Engineer: This site mixes exposed leucines, prolines and aromatic rings with charges of both signs. How can a small helical binder cover the greasy parts and still satisfy their polar neighbours?

The target is a J domain-containing protein from Geotalea: MNESYEILGLNSGADRSEVKRAYQRLRDLYSQDSLAIYSLVNESERKGRLEQIESAYQGILTFLRQRKDKEENDFAEDSPSASMPDPEVATGAYLRWAREQAGLSIRQLADRTKISSGKLEDIESERIDHLPPPVYLRGFVFEFARSLGLANAFQLSELYLRRVSADPRD

The starting minibinder is: SMGLSEEQKARIRKRARKDVRQMIAYKGPDNVTEEEIRRLVEWEIDWFIEQEGIEISEEEKEQRIAITVEILMEVLKELQ

Folding the sequences together gives this model.
Amino acid sequence: MNESYEILGLNSGADRSEVKRAYQRLRDLYSQDSLAIYSLVNESERKGRLEQIESAYQGILTFLRQRKDKEENDFAEDSPSASMPDPEVATGAYLRWAREQAGLSIRQLADRTKISSGKLEDIESERIDHLPPPVYLRGFVFEFARSLGLANAFQLSELYLRRVSADPRD
Amino acid sequence: SMGLSEEQKARIRKRARKDVRQMIAYKGPDNVTEEEIRRLVEWEIDWFIEQEGIEISEEEKEQRIAITVEILMEVLKELQ
Repeated sequence: MNESYEILGLNSGADRSEVKRAYQRLRDLYSQDSLAIYSLVNESERKGRLEQIESAYQGILTFLRQRKDKEENDFAEDSPSASMPDPEVATGAYLRWAREQAGLSIRQLADRTKISSGKLEDIESERIDHLPPPVYLRGFVFEFARSLGLANAFQLSELYLRRVSADPRD
Repeated sequence: SMGLSEEQKARIRKRARKDVRQMIAYKGPDNVTEEEIRRLVEWEIDWFIEQEGIEISEEEKEQRIAITVEILMEVLKELQ
């Protein structure tokens, strides 16, 4: 069991939400279509890693179900912020919200990221006809999120591309 | 050795055709430079390494970056 947590990069005390987020992060990382994965990981290694990640996640889910069956029902589900946009639905609006929570203007973010204010505004507003092509957009969204200190910057960049791409399976 | 397999190179080339077409369409062929391509490749590789904590020597990392950049530059020539 501790090996399953190690495979997901977690301490064995990680809660159910942390386990799910770690699983999704690693699944997305190893499922990507990118120069990085092709340069760093051969197909056999990639497939093997994805199988490890899936097996670890399922093992932890089974362990947590068994623990819940033995405990009183004192789990509380994490509540999302009521004012926070759902990044799965409105990724650009989420990025705007996160920038505003950090107290940063578009101009200040442009200075940090070296991305023009216009491009950052287009990203926040999801103006598809103004967005740069995916090869540049991925980096811009990543830098946007990372400069705000968001731990999920990679996931946000991949999510953004899937939502605004003409071919999300690409 | 420290090289990329032929399978990896083929996947890089397939992806490179897509990326380079986008670069050309966005900036124009004369404005797509090796320096920019290297920066994009370095960014992707460094980021992935950092996310997964991959142990890789600086020599091996540089070799993989160089091969990947070479493939993108070859594709840039082909698409012009």

Analyst: Every structure and binding effect discussed here is computed, not measured.

Engineer: Does the I45->V variant lose predicted affinity for the target?

Analyst: No, predicted affinity is about preserved, and the starting design remains the current lead. Both side chains, on binder helix 2, rest against target L40, so the extra carbon seems dispensable.

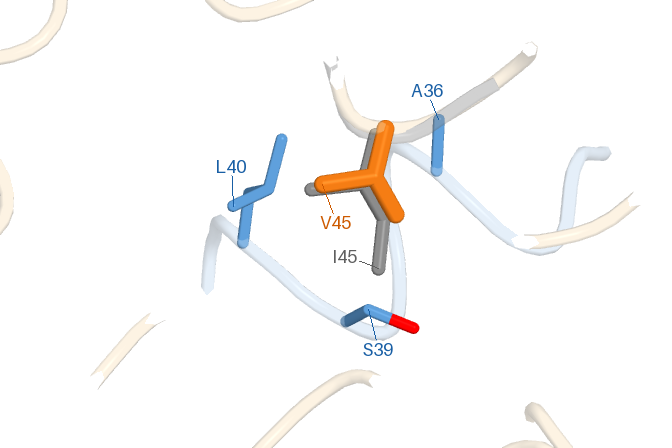
I45->V near target A36, S39 and L40, with the old side chain gray, the new one orange and target residues blue. These views use one predicted model apiece and draw its polar contacts as dashes; only those that persist from model to model count as bonds in the text.

Engineer: Is modelled binding better after R11->E + E44->Q, or not?

Analyst: Not. It's predicted to be worse. On helix 1, binder E11 keeps arginine's contact with target Y38 but loses the salt bridge to target E43, now a like charge. Binder Q44 gives up a hydrogen bond to the target's L35 backbone. Either loss could be responsible.

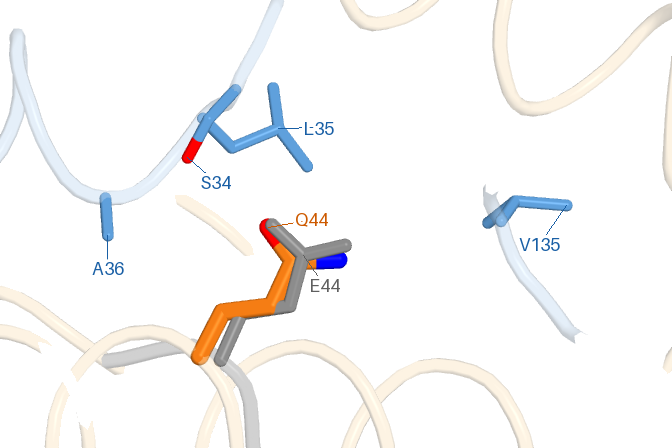
E44->Q near target S34, L35, A36 and V135.

Engineer: Characterise the effect of F48->L + Q51->L.

Analyst: Favourable: predicted binding improves, making this the current lead. Binder L48 retains target L29, A36, I37 and L40 while releasing Y30 and V41. Binder position 51 trades target L29 and a backbone hydrogen bond to R25 for F154, Q155 and E158. Leucine plausibly suits both largely greasy patches, but the credit can't be divided.

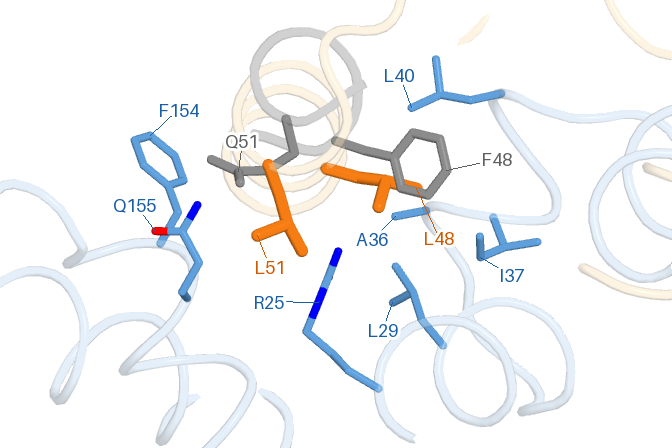
F48->L + Q51->L near target L29, I37, L40, F154 and Q155.

Engineer: Describe the consequence of K18->E + L48->F.

Analyst: Decline, as predicted. The restored ring regains target Y30, so touching more residues is no guarantee. Binder K18 only grazes target D170, and glutamate finds no stable partner. Charge repulsion could contribute as well as the ring.

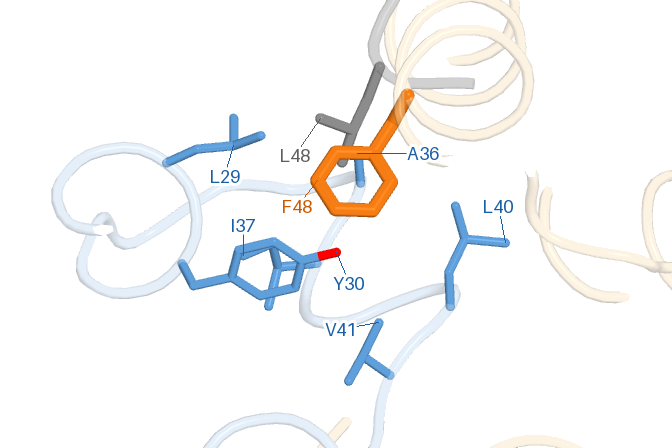
L48->F near target L29, Y30, I37 and L40.

Engineer: Does R11->H + L51->V cost affinity in the model?

Analyst: Yes, a large loss is predicted. Binder R11 pairs with target E43, and binder L51 reaches target F154. Shorter replacements might manage neither, but the variant's placement is too uncertain to read contacts from.

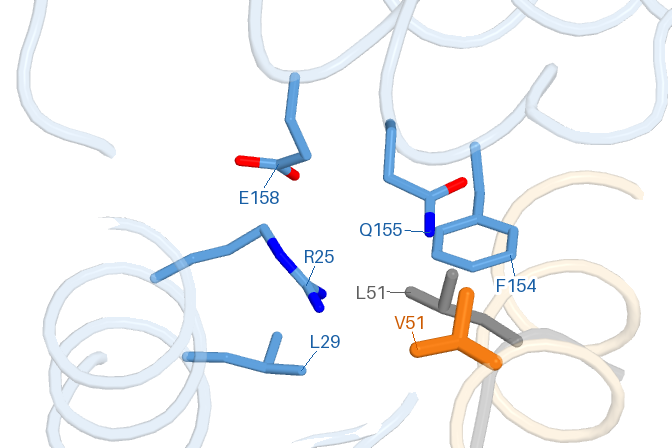
L51->V near target L29, F154, Q155 and E158.

Engineer: Is binding expected to improve after R11->K + L48->I?

Analyst: No, it's expected to worsen. Lysine keeps the bridge to target E43, and isoleucine touches the same residues as leucine. Nearby, binder W47 loses its hydrogen bond to target S157. Isoleucine's branching near the backbone may shift helix 2, though that is inference.

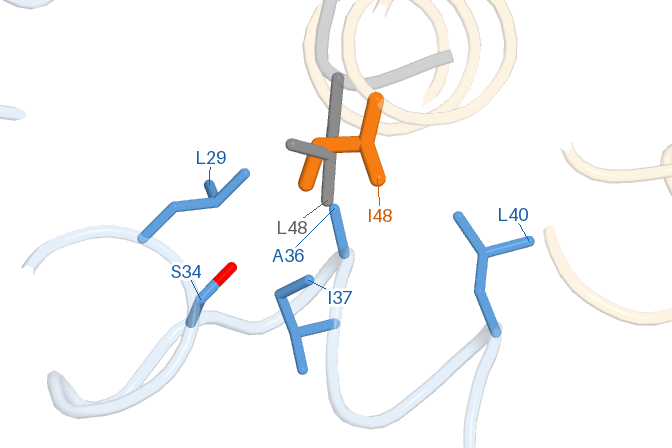
L48->I near target L29, A36, I37 and L40.

Engineer: How would you characterise R15->Y + L40->V on the binder?

Analyst: Strongly unfavourable: predicted binding suffers badly. Binder R15 hydrogen-bonds to the target's D33 backbone and lies against L35. Tyrosine still bonds to D33 but swaps L35 for Y38, and brings no positive charge to that acidic spot. Binder V40 keeps target Y136. Neither mutation can be singled out.

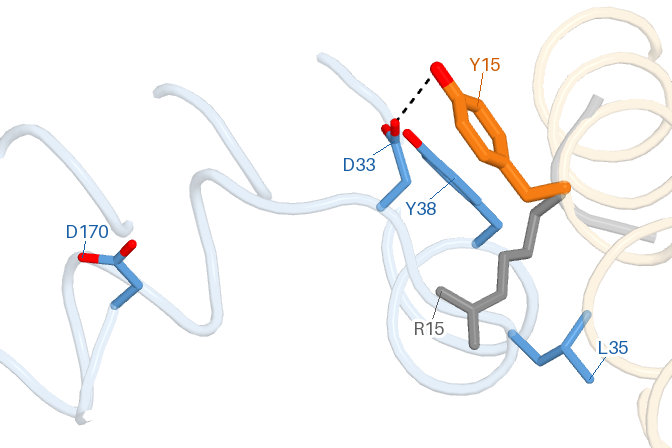
R15->Y near target D33, L35 and Y38.

Engineer: What is the binding consequence of E50->K?

Analyst: None, essentially, in the prediction, so the current lead stays. Either side chain leans on target F154, probably through its carbon stem, which would explain the indifference to charge.

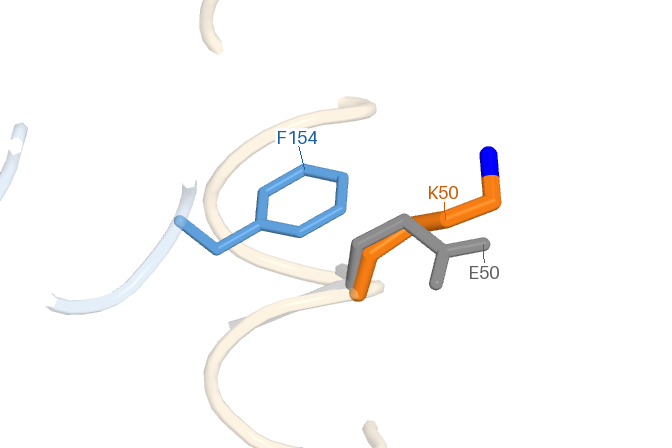
E50->K beside target F154.

Engineer: Does the W47->G variant lose modelled affinity?

Analyst: No, it gains modelled affinity and becomes the current lead. The binder's tryptophan contacts target L29, R138, F154 and E158 and hydrogen-bonds to S157, whereas glycine merely brushes F142 and F154. Those losses don't explain a gain. Perhaps removing bulk lets helix 2 settle, since binder W43 now reaches target F140.

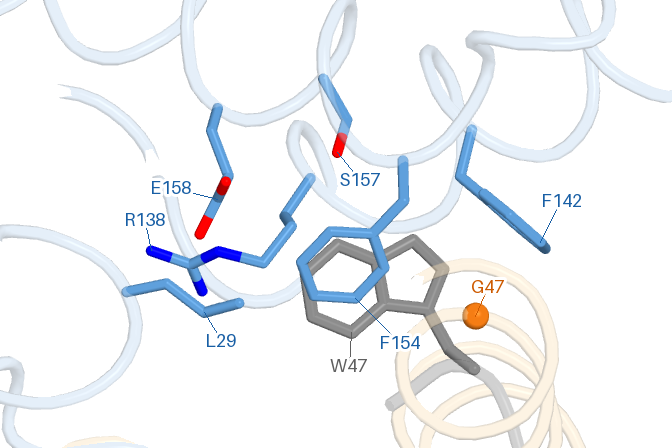
W47->G near target L29, R138, F142, F154 and S157.

Engineer: Is predicted binding better after I56->A, or not?

Analyst: Not. It's predicted to be far worse. Binder I56, in the loop after helix 2, only skims target L40, and alanine loses even that. Binder R64 also loses its hydrogen bond to that residue's backbone, and binder E44 its bridge to target R138. Isoleucine may brace the binder's own fold.

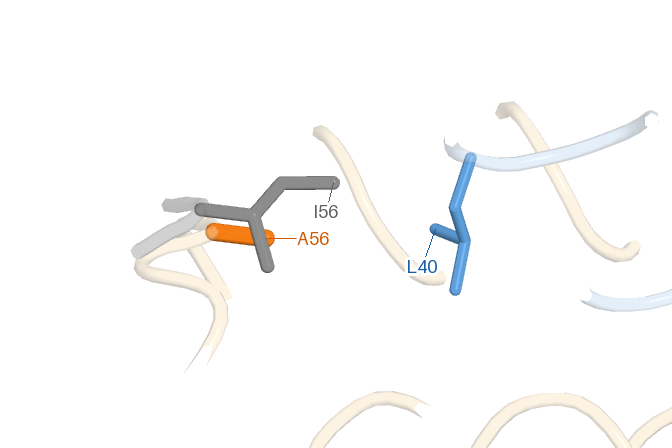
I56->A near target L40.

Engineer: Characterise the effect of R39->K + L72->F.

Analyst: Very unfavourable for predicted binding. Binder R39, on helix 2, hydrogen-bonds to the backbone of target T113 and K114, while lysine makes no lasting contact. On helix 3, binder F72 meets target L35 as leucine does. The lost bonds or the added bulk could matter.

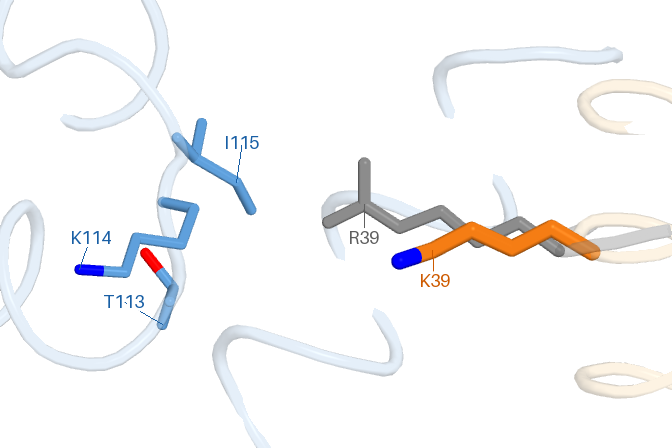
R39->K near target T113, K114 and I115.

Engineer: A verdict on R39->G?

Analyst: Decline, in the model. The same backbone bonds vanish, and binder L40 comes away from target Y136. With this mutation isolated, arginine appears useful here, perhaps for its reach and forked hydrogen-bonding tip, which lysine also lacks.

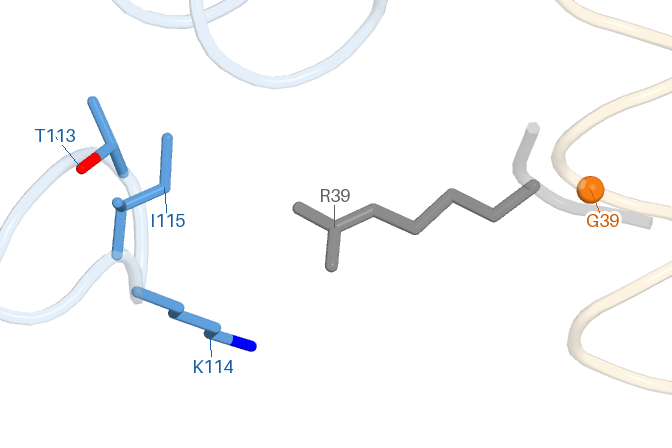
R39->G near target T113, K114 and I115.

Engineer: Does R11->K + W43->L lose predicted affinity?

Analyst: No, it gains predicted affinity and becomes the current lead. Lysine preserves the contacts with target Y38 and E43. Binder W43 spans target G139, F140, F142 and E143, hydrogen-bonding to the last, while leucine sits on R138 and F142. A compact side chain may fit better, but neither mutation is isolated, and R11->K also features in an earlier decline.

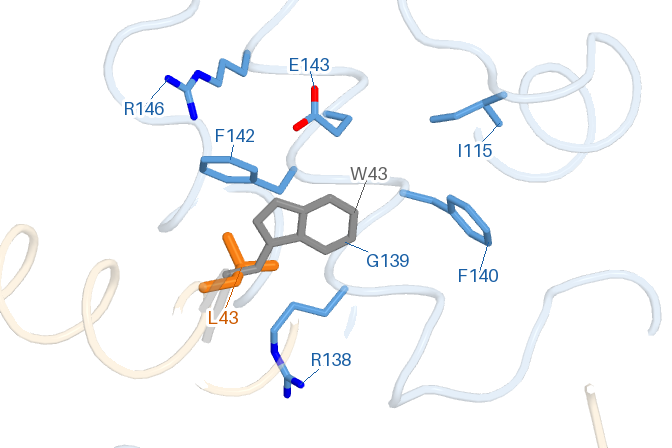
W43->L near target R138, G139, F140, F142 and E143.

Engineer: Is modelled binding better after I56->D?

Analyst: No, it's modelled as worse. Aspartate, like isoleucine, hardly meets target L40, yet binder R64 again loses its backbone hydrogen bond there. That fits an indirect, supporting role for I56, though the contacts don't show why alanine costs more.

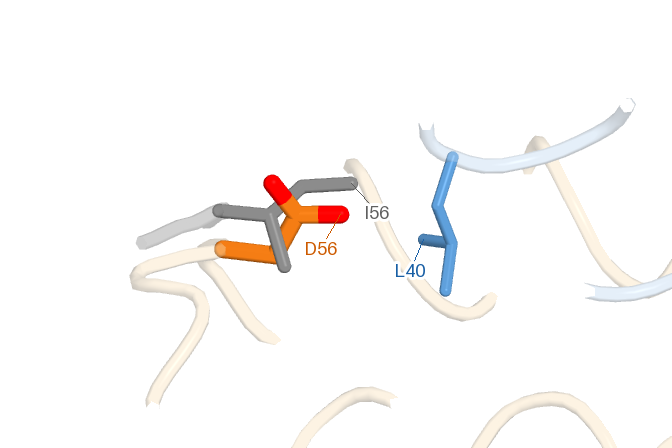
I56->D near target L40.

Engineer: Characterise the effect of Y26->Q.

Analyst: Sharply unfavourable: predicted binding suffers greatly. The tyrosine, on binder helix 1, covers target P132, P133 and Y136, while glutamine keeps only P133. Aromatic rings stack well against prolines, and a flexible amide is probably a poor substitute.

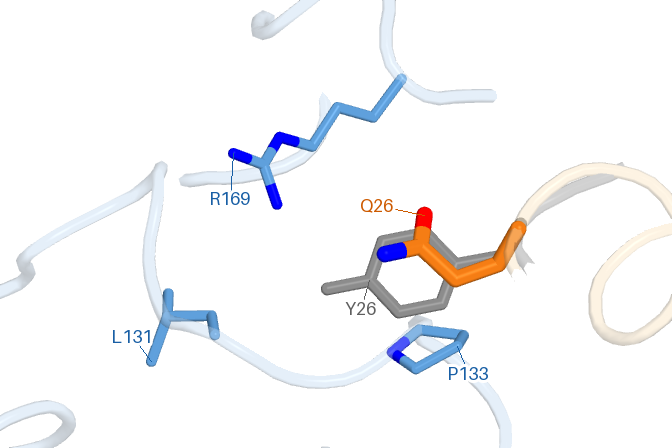
Y26->Q near target L131, P133 and R169, with the old binder laid onto the new pose.

Engineer: Describe the consequence of E7->H + D19->G.

Analyst: Decline, and the predicted drop is large. Binder H7 removes a like charge near target E43, yet binder K11 loses its salt bridge there. Binder D19 rests on target V135, which glycine scarcely reaches. Glycine might also loosen helix 1, but the blame can't be assigned.

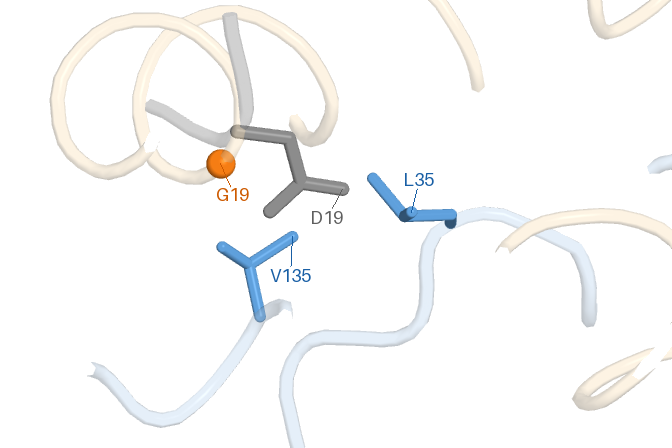
D19->G near target L35 and V135.

Engineer: Which design comes out best, and what does this target want?

Analyst: The best carries R11->K + W43->L + W47->G + F48->L + Q51->L. It is predicted to bind far better than the start, with a confidently modelled interface.

Its sequence is: SMGLSEEQKAKIRKRARKDVRQMIAYKGPDNVTEEEIRRLVELEIDGLIELEGIEISEEEKEQRIAITVEILMEVLKELQ

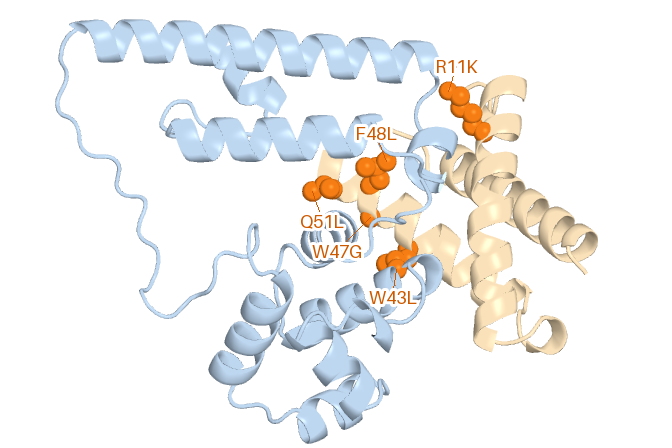
The final complex, with the target pale blue, the binder pale orange and side chains that differ from the start as orange spheres.

Analyst: The predictions favour compact side chains along binder helix 2: leucine at 48 for the target's L29, I37 and L40 patch, at 43 for F142 and at 51 for F154, with glycine over tryptophan at 47. The leucines all arrive in paired mutations, so their individual worth is less certain.

On helix 1, the models favour an aromatic ring at 26 over the target's prolines and, more tentatively, a positive charge at 11 for target E43, arginine at 15 for D33 and aspartate at 19 against V135. They also favour keeping binder R39 and I56, although neither shows a firm target contact in the final model. Binder positions 45 and 50 tolerate the substitutions tried.

The predictions argue against shrinking I56 or giving it a charge, replacing the ring at 26 with an amide, and assuming that a bulkier residue with more contacts will bind better.